# An antibody against a charged and aromatic helical surface

A surface that mixes charged side chains with exposed aromatic rings poses a double problem. The rings invite nonpolar cover, while the charges beside them need polar partners or continued access to water. The target here, a 14-3-3 domain-containing protein from the fungal family Sclerotiniaceae, presents such a surface to an antibody Fv. All structures and binding outcomes below are model predictions, with none measured in an assay.

Target sequence: MSSRIEENKYEIMDIIIRINHAENEIRENTLQIEQIMASGVVTQEEDYTVRTCRTLIKFSNGQLASYKYYLSWCLCAEGISDEERIEAERKAYLLHQAAWACLQA

Starting design: VH: EVQLVQSGAEVKKPGESLNISCKASGYSFTDYVIAWVRQLPGKGLEWMGIIAPEDDITRYSPSFQGQVTISADKSISTAYLQWRSLKASDSAVYYCARDFHFDLAFDLWGRGTLVTVSS VL: QSVLTQPPSVSGAPGQRVTISCAGSSSNIGGGTLVYWYQQLPGTAPKLLIYGNRIRLSGVPDRFSGSKSGTSASLAITGLQAEDEADYYCQSSDLSFKTARVFGTGTKVTVL

In silico complex, binder last:
């Protein structure tokens, strides 16, 4: 376990950076939707912007899932099934925190 | 059964319009992205663009912007690739592909639609 | 523009190792984007082999391995077999245009 983390630590750091960027993008796009919807009147151009933001949030979440899946692989396993990937996504919070703690040591 | 079923081969003349389709079955169509990929005879894969059907948002490769229209009909789980006026240089195999849930890793592909445009 | 450059062809005898490079840039692979690999057998649609740099999908033989270093990625095939004769493509995203996908230029693997 610890030697696997040491072998992969630079990729783990890259992935943590990508995770943080994806989370920030979700926050930014969510805020933009909220600002437009709070106006009460939505023009056709604003409706397109809202739909675009919703799609971008979906891409950020998809990328986030991929990054957390790869992080799980760097920490624990090589070659991971679809079932293992889904479980890793559900546990990604704990794995992300564990990986960060290991990199700080 | 999870699959993408593409419309059959087409033989057309330059200047004709064309609409080819990609019907999804066995999964929730709006939870995924559909991409269109061109493969010219003897050449590599070229990403043409994507559609996110739930929000009706498309994105095109710069090389294909204005050249084709990508669309979807959510009610029948079908994506489309359309030309207003075909050129001989459009002769190719066209694939549709579904990604792995908005990560743009394409884990499910149609069999391809051969389009032949000749005078 | 984002371009992923691969050698046009590589070849090896059965049992040998071949390596397919995928040269990117700081706007994609070098910036930490994940790299995917596809196999296209003659006359068929592409098939995803490697999901995210090094992870083999279920059913993909362990003689296929992905790696990434700097701005480049690589796919290695050890113990080359006749059935591995195909075209191989890398793919990644662009950091400045997240919805864009760029396929590598493609590599034909020939088994001698």
């Amino acid at each position: 376990m610890s030697s696997r983390i040491e072998e992969n630590k630079y990729e783990i750091m890259d992935i943590i950076i990508r995770i943080n960027h994806a989370e920030n993008e979700i926050r930014e796009n969510t805020l933009q939707i909220e600002q437009i919807m709070a106006s009460g009147v939505v023009t056709q151009e604003e409706d397109y912007t809202v739909r675009t933001c919703r799609t971008l949030i979906k891409f950020s979440n998809g990328q986030l899932a991929s990054y957390k899946y790869y992080l799980s692989w760097c920490l624990c396993a090589e070659g991971i099934s679809d079932e293992e990937r889904i479980e890793a996504e559900r546990k990604a919070y704990l794995l992300h925190q564990a990986a960060w703690a290991c990199l700080q040591a | 059964e999870v699959q993408l079923v593409q419309s059959g081969a087409e033989v057309k003349k330059p200047g004709e319009s064309l609409n080819i389709s990609c019907k999804a079955s066995g999964y929730s169509f709006t939870d995924y992205v559909i991409a269109w990929v061109r493969q010219l005879p003897g050449k590599g894969l070229e990403w043409m663009g994507i559609i996110a059907p739930e929000d009706d948002i498309t994105r095109y490769s710069p090389s294909f912007q204005g050249q084709v229209t990508i669309s979807a009909d959510k009610s029948i789980s079908t994506a489309y690739l359309q030309w207003r006026s075909l050129k001989a240089s459009d002769s190719a195999v066209y694939y549709c592909a579904r990604d792995f849930h908005f990560d743009l890793a394409f884990d499910l592909w149609g069999r391809g639609t051969l389009v032949t445009v000749s005078s | 523009q984002s371009v992923l450059t691969q050698p046009p062809s590589v070849s090896g005898a059965p049992g040998q190792r071949v390596t397919i490079s995928c040269a990117g840039s700081s706007s994609n692979i070098g910036g930490g984007t994940l790299v995917y690999w596809y196999q296209q057998l003659p006359g068929t649609a592409p098939k995803l082999l490697i999901y995210g740099n090094r992870i083999r999908l279920s059913g993909v033989p362990d003689r296929f391995s992905g790696s990434k270093s700097g701005t480049s990625a690589s796919l290695a095939i050890t113990g080359l077999q006749a059935e591995d004769e195909a075209d191989y493509y890398c793919q990644s995203s662009d950091l400045s245009f997240k919805t864009a996908r760029v396929f590598g230029t493609g590599t034909k693997v020939t088994v001698l």

Numbering is sequential along each chain rather than following an antibody scheme. Binder residues are labelled heavy-chain or light-chain, and unlabelled residues belong to the target. Each trial is built on and compared with the reference, the best design so far.

## The basic residues and the loops around them

In the starting design, CDR-H2 lies along Arg51, Thr55 and Lys58, several loops surround Phe59, and CDR-L2 meets Tyr69, Tyr70 and Trp73.

Trial 1 combines heavy-chain Asp56 to Asn with light-chain Gly32 to Tyr. The aspartate hydrogen-bonds through its backbone to Arg51, and the glycine grazes Arg18 and Tyr67. Edited this way, the binder is predicted to bind less strongly. The asparagine keeps the backbone bond and the tyrosine rests on Asp14, Ile17 and Arg18, but light-chain Gly31 loses its backbone bond to Arg18. Either a disturbed CDR-L1 or the loss of negative charge near Arg51 could be responsible.

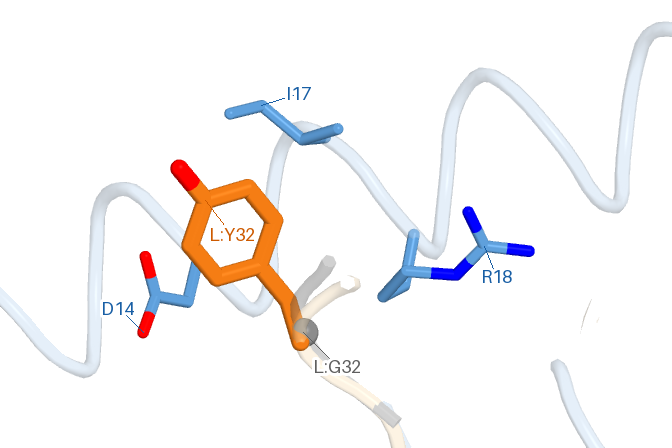
Light-chain Gly32 to Tyr beside Asp14, Ile17 and Arg18, with the old side chain gray, the new one orange and target residues blue. Each close-up shows one of several predicted models, with close polar atoms joined by dashes; some don't hold up in repeat predictions, and the text doesn't count them.

Trial 2 changes heavy-chain Ala52 to Asp, where the alanine only brushes Thr55. With this replacement, the binder is expected to outbind the reference. The aspartate packs against Thr55, hydrogen-bonds to it and forms a salt bridge with Lys58. Heavy-chain Asp55 meanwhile trades its Thr55 bond for a salt bridge with Arg54. A short acid plausibly suits this spot between a hydroxyl and a positive charge, and the variant becomes the reference.

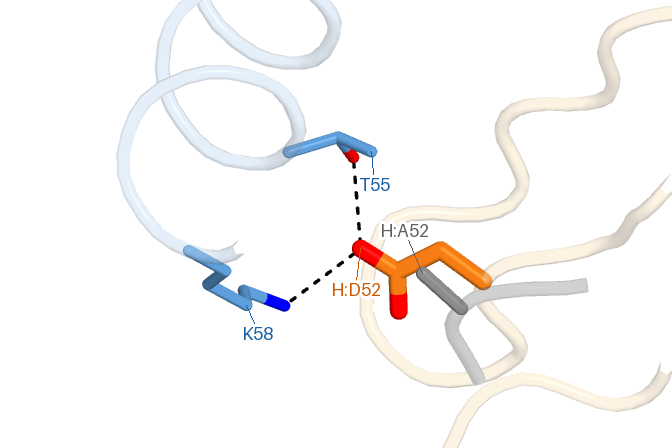
Heavy-chain Ala52 to Asp, with Thr55 and Lys58.

Trial 3 changes heavy-chain His101 to Thr, at a CDR-H3 position in faint contact with Gly62. From what the model says, this likely has little effect on binding. The pose shifts and light-chain Asn53 gains a hydrogen bond to Tyr70, yet the threonine only skims Lys58, Phe59, Gly62 and Gln63. Neither side chain seems to contribute much, and the histidine stays.

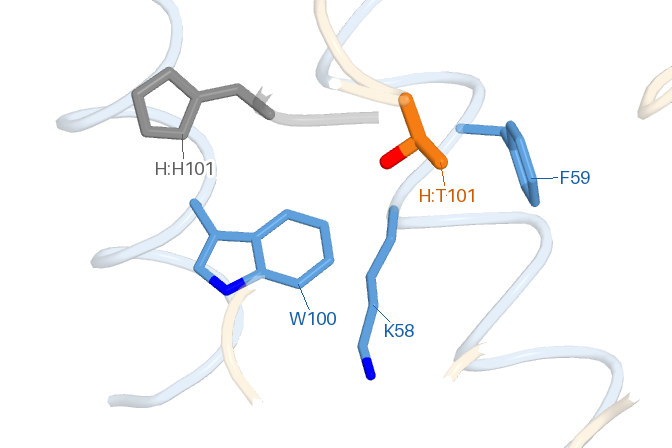
Heavy-chain His101 to Thr near Lys58, Phe59 and Trp100, with the old binder laid onto the new pose.

Trial 4 pairs heavy-chain Asp52 to Ala with light-chain Arg101 to Ala. The aspartate engages Thr55 and Lys58, while the arginine just reaches Phe59. The variant is predicted to associate about as readily as the reference, which is kept. Both alanines make little or no contact, and heavy-chain Asp55 returns from Arg54 to Thr55. Since trial 2 favors the aspartate, removing the arginine may offset its loss, though that removal is not tested alone.

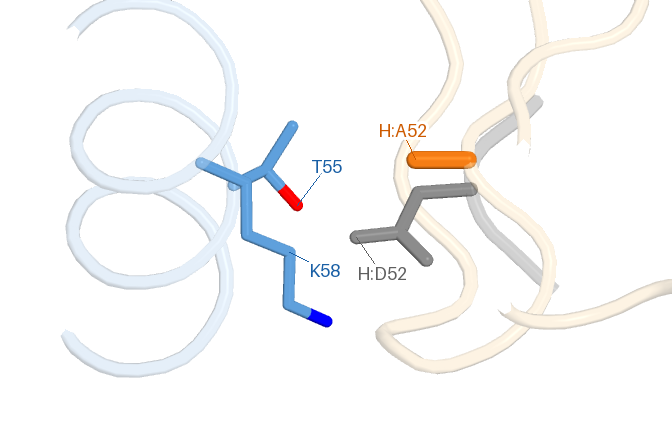
Heavy-chain Asp52 to Ala, with Thr55 and Lys58.

Trial 5 alters the same two residues, with heavy-chain Asp52 to Asn and light-chain Arg101 to Ser. The computed verdict on binding is neutral, so neither is adopted. The asparagine retains the Thr55 contacts but cannot form a salt bridge, and the serine has no steady partner. Heavy-chain Asp55 also loses its bridges to Arg54 and Lys58. That the tie survives these losses suggests that salt bridges alone do not govern the outcome.

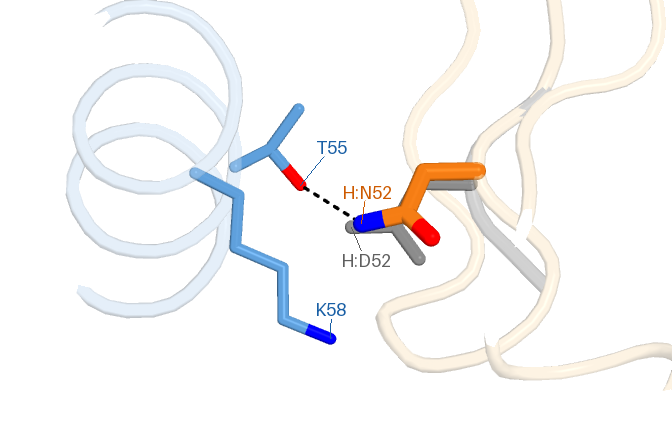
Heavy-chain Asp52 to Asn, with Thr55 and Lys58.

## The aromatic patch

Trial 6 changes light-chain Gly52 to Phe, where the glycine hardly meets Tyr70. Predicted binding stays about where it is. The new ring lies against Ser66, Tyr69 and Tyr70, and light-chain Gly32 gains a backbone hydrogen bond to Tyr67. There appears to be room for a ring, but the contacts do not explain why it brings no gain. The glycine remains.

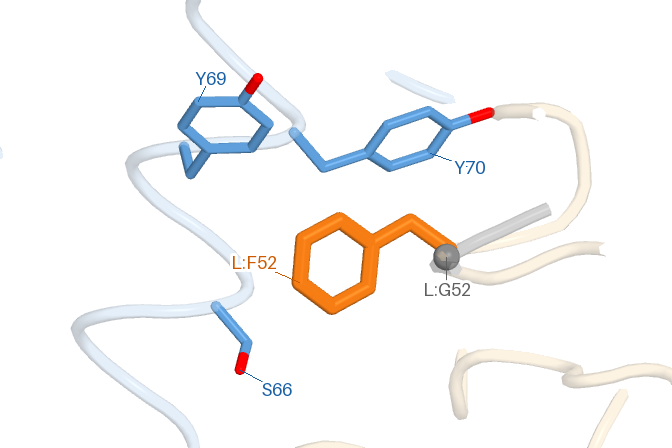
Light-chain Gly52 to Phe, with Ser66, Tyr69 and Tyr70.

## CDR-H2 against Arg54, Thr55 and Lys58

Trial 7 combines heavy-chain Asp52 to Gly with heavy-chain Asp55 to Leu. The first aspartate binds Thr55 and Lys58, and the second bridges to Arg54 and Lys58, with a backbone bond to Arg51. So edited, the binder is predicted to bind far less strongly. The model finds no reliable pose, so new contacts cannot be described. Removing both acids probably leaves the basic patch poorly matched, although glycine's flexibility or leucine's nonpolar bulk may also matter.

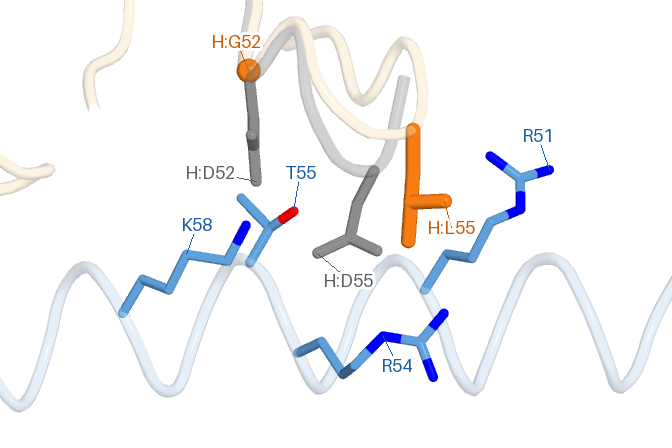
Heavy-chain Asp52 to Gly and Asp55 to Leu near Arg51, Arg54, Thr55 and Lys58, with the variant laid onto the earlier design's pose.

Trial 8 changes heavy-chain Asp52 to Tyr, again replacing the partner of Thr55 and Lys58. With the tyrosine included, the binder is expected to fall far short of the reference. The new side chain packs against Lys58 and hydrogen-bonds to it, but leaves Thr55. Heavy-chain Asp55 loses Arg54, and heavy-chain Asp56 loses Arg51. Because uncharged alanine and asparagine are tolerated in trials 4 and 5, albeit alongside a second replacement, bulk is a likelier cause than lost charge.

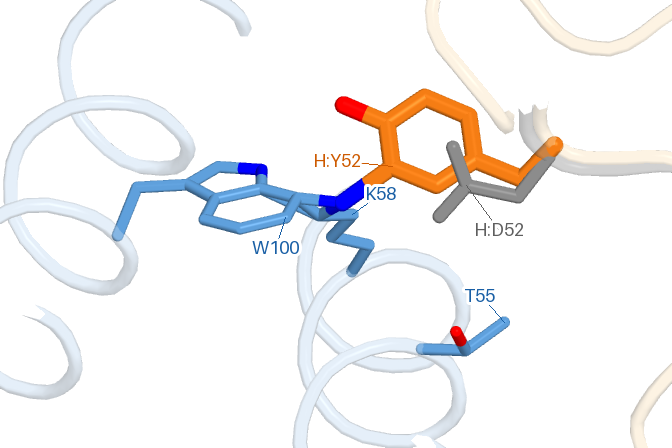
Heavy-chain Asp52 to Tyr near Thr55, Lys58 and Trp100, with the old binder laid onto the new pose.

Trial 9 joins heavy-chain Asp55 to Glu with light-chain Arg101 to Ala. The aspartate contacts Arg51, Arg54 and Lys58, and the arginine grazes Phe59. According to the model, the pair likely enhances binding, and both enter the reference. The glutamate keeps Arg51 and Arg54 but gives up Lys58, the alanine makes no steady contact, and heavy-chain Asp103 moves its packing from Gly62 to Gln63. The longer acid may reach Arg54 more comfortably, or one fewer positive charge may suit a basic site. The trial cannot separate these effects.

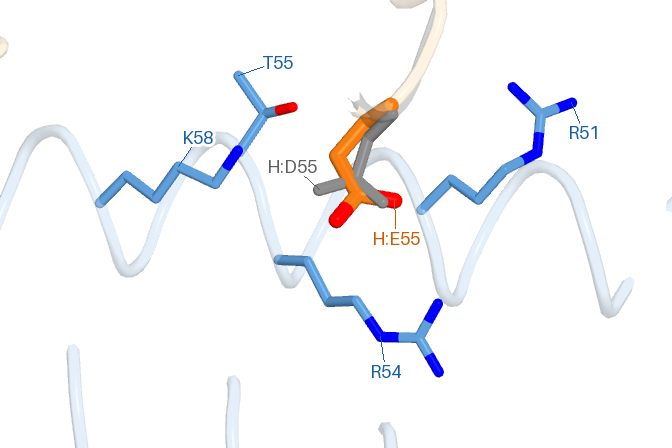
Heavy-chain Asp55 to Glu, with Arg51, Arg54, Thr55 and Lys58.

## Around Phe59 and the tyrosines

Trial 10 applies heavy-chain His101 to Thr to the new reference, where the histidine still only brushes Gly62. The variant is modelled as associating about as readily as the reference. The threonine lightly touches Gly62, Gln63 and Ser66, while heavy-chain Asp103 switches its hydrogen bond from Ser66 to Gln63. One polar partner seems as good as the other, and the histidine is retained.

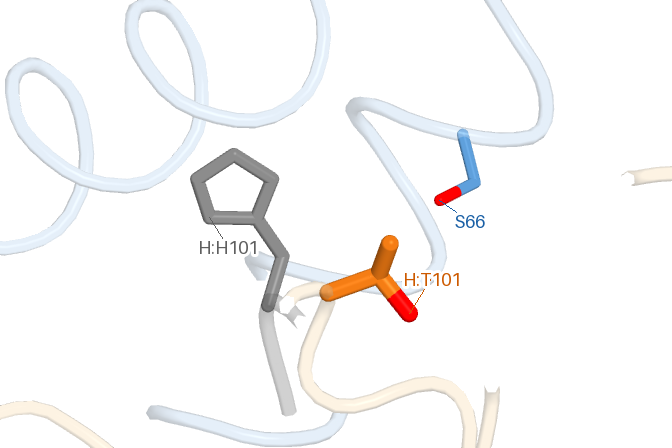
Heavy-chain His101 to Thr near Ser66, with the old binder laid onto the new pose.

Trial 11 changes light-chain Ile55 to Pro, at a residue resting on Tyr69, Tyr70 and Trp73. Its predicted effect on binding is neutral, and it is set aside. Proline covers the same rings, which probably accounts for the tie. Nearby, light-chain Arg54 gains packing against Tyr70 and light-chain Asn53 loses a hydrogen bond to Glu11.

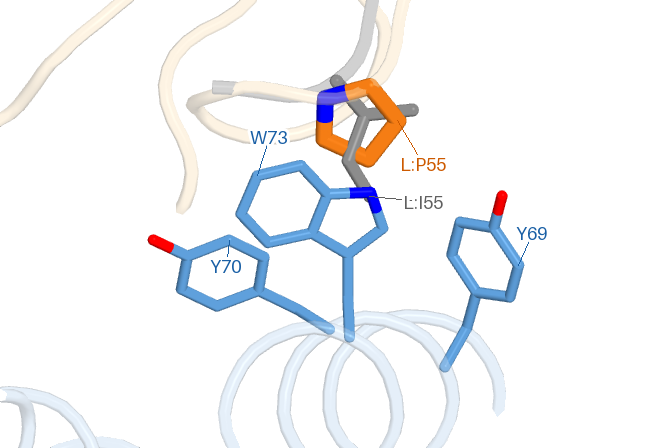
Light-chain Ile55 to Pro, with Tyr69, Tyr70 and Trp73.

Trial 12 changes light-chain Thr99 to Val, where the threonine lies against Phe59. Computed binding holds roughly steady, and the threonine stays. Valine has nearly the same shape and keeps the contact, suggesting that the hydroxyl is dispensable. Hydrogen bonds from light-chain Gly31 to Arg18 and from light-chain Lys98 to Gln63 disappear without evident cost.

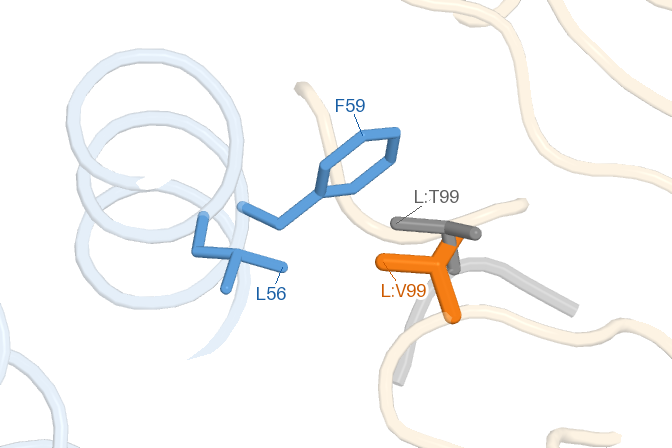
Light-chain Thr99 to Val, with Leu56 and Phe59.

Trial 13 combines light-chain Lys98 to Pro with light-chain Thr99 to Val. The lysine bridges to Glu25, hydrogen-bonds to Gln63 and packs against Leu56 and Phe59, which the threonine also touches. With both replacements, the binder is predicted to bind about as strongly, and neither is kept. Valine still meets Phe59, but proline only grazes Leu56. The lysine's contacts may barely repay the cost of ordering a flexible side chain and stripping away its water.

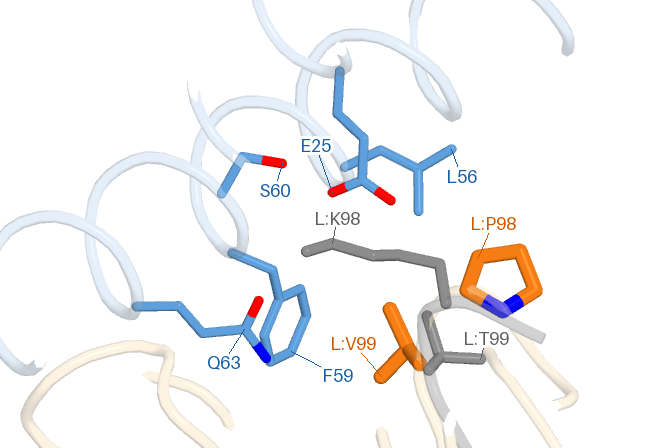
Light-chain Lys98 to Pro and Thr99 to Val, with Glu25, Leu56, Phe59, Ser60 and Gln63.

Trial 14 changes light-chain Thr33 to Ser, at a position in slight contact with Arg18 and Tyr67. With serine in place, the binder is expected to track the reference closely. The same faint contacts persist, so the methyl group probably does little. Light-chain Ile55 slips off Trp73 as light-chain Arg54 settles against Tyr70, and the reference is unchanged.

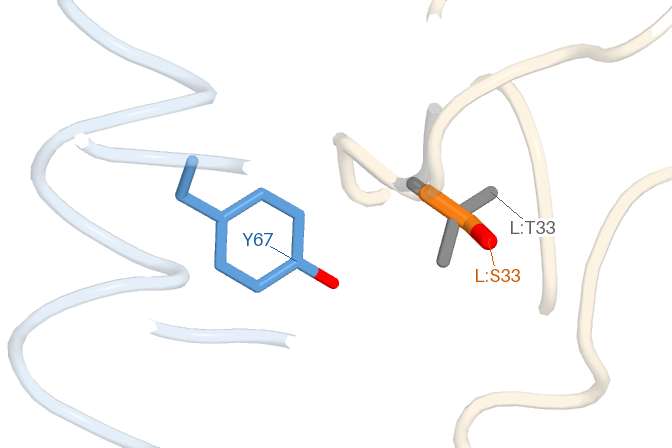
Light-chain Thr33 to Ser, with Tyr67.

Trial 15 changes heavy-chain Val33 to Ile, another residue that leans on Phe59. By the model's account, this likely leaves binding much the same. Isoleucine touches the same ring and finds no further partner, so its extra carbon appears to be accommodated without benefit. The valine is kept.

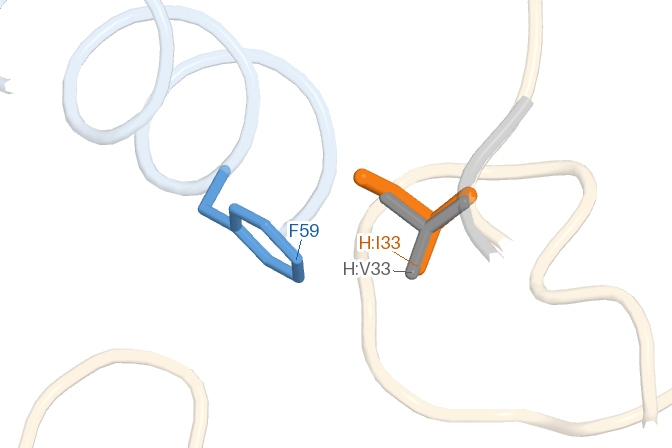
Heavy-chain Val33 to Ile, with Phe59.

Trial 16 changes light-chain Ile55 to Leu, over Tyr69, Tyr70 and Trp73. This variant is predicted to associate about as readily as the reference and is not adopted. Leucine, like proline, preserves contact with those rings, suggesting that nonpolar cover matters more here than exact shape.

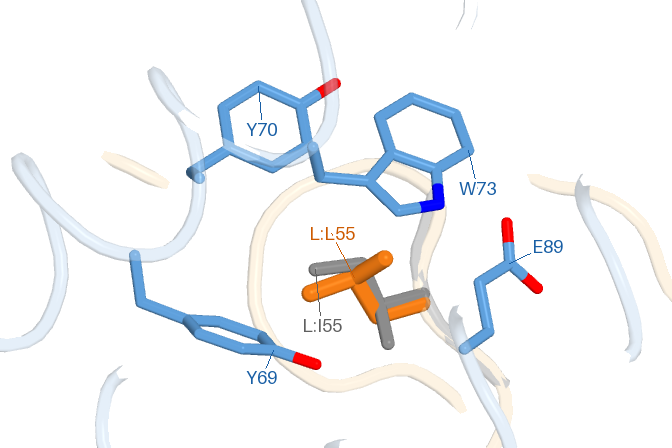
Light-chain Ile55 to Leu near Tyr69, Tyr70, Trp73 and Glu89, with the old binder laid onto the new pose.

## The interface as a whole

The best design is that of trial 9, carrying heavy-chain Ala52 to Asp, heavy-chain Asp55 to Glu and light-chain Arg101 to Ala. It is predicted to bind far better than the starting design, with a confidently modelled interface.

Final design: VH: EVQLVQSGAEVKKPGESLNISCKASGYSFTDYVIAWVRQLPGKGLEWMGIIDPEEDITRYSPSFQGQVTISADKSISTAYLQWRSLKASDSAVYYCARDFHFDLAFDLWGRGTLVTVSS VL: QSVLTQPPSVSGAPGQRVTISCAGSSSNIGGGTLVYWYQQLPGTAPKLLIYGNRIRLSGVPDRFSGSKSGTSASLAITGLQAEDEADYYCQSSDLSFKTAAVFGTGTKVTVL

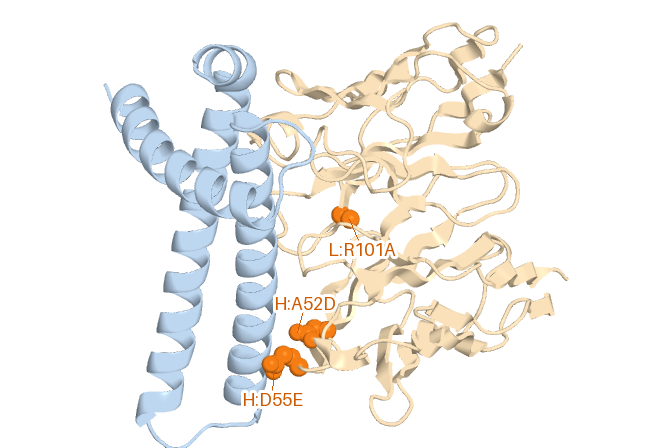
The whole final complex, with the target pale blue, the binder pale orange and side chains that differ from the start as orange spheres.

The predictions favor an acidic CDR-H2 against the basic patch. Heavy-chain Asp52 serves Thr55 and Lys58, heavy-chain Glu54 also pairs with Lys58, and heavy-chain Glu55, favored together with light-chain Ala101, reaches Arg54. Heavy-chain Ile57 supplies the adjoining packing against Tyr48, Arg51, Thr52 and Thr55.

The aromatic residues take largely nonpolar cover. Heavy-chain Val33, Ile50, Phe102 and Leu104 surround Phe59, while light-chain Leu34 and Ile55 lie on the tyrosines. Light-chain Arg54 pairs with Glu11, and heavy-chain Asp103 hydrogen-bonds to Ser66. Of these positions, only heavy-chain 33 and light-chain 55 are varied, and both accept other aliphatic side chains without predicted gain.

The predictions disfavor a bulky ring at heavy-chain 52, the removal of both acids at heavy-chain 52 and 55, and the pairing of heavy-chain Asn56 with light-chain Tyr32. What they favor is a compact, negatively charged loop at the basic patch, with the packing over the neighboring rings preserved.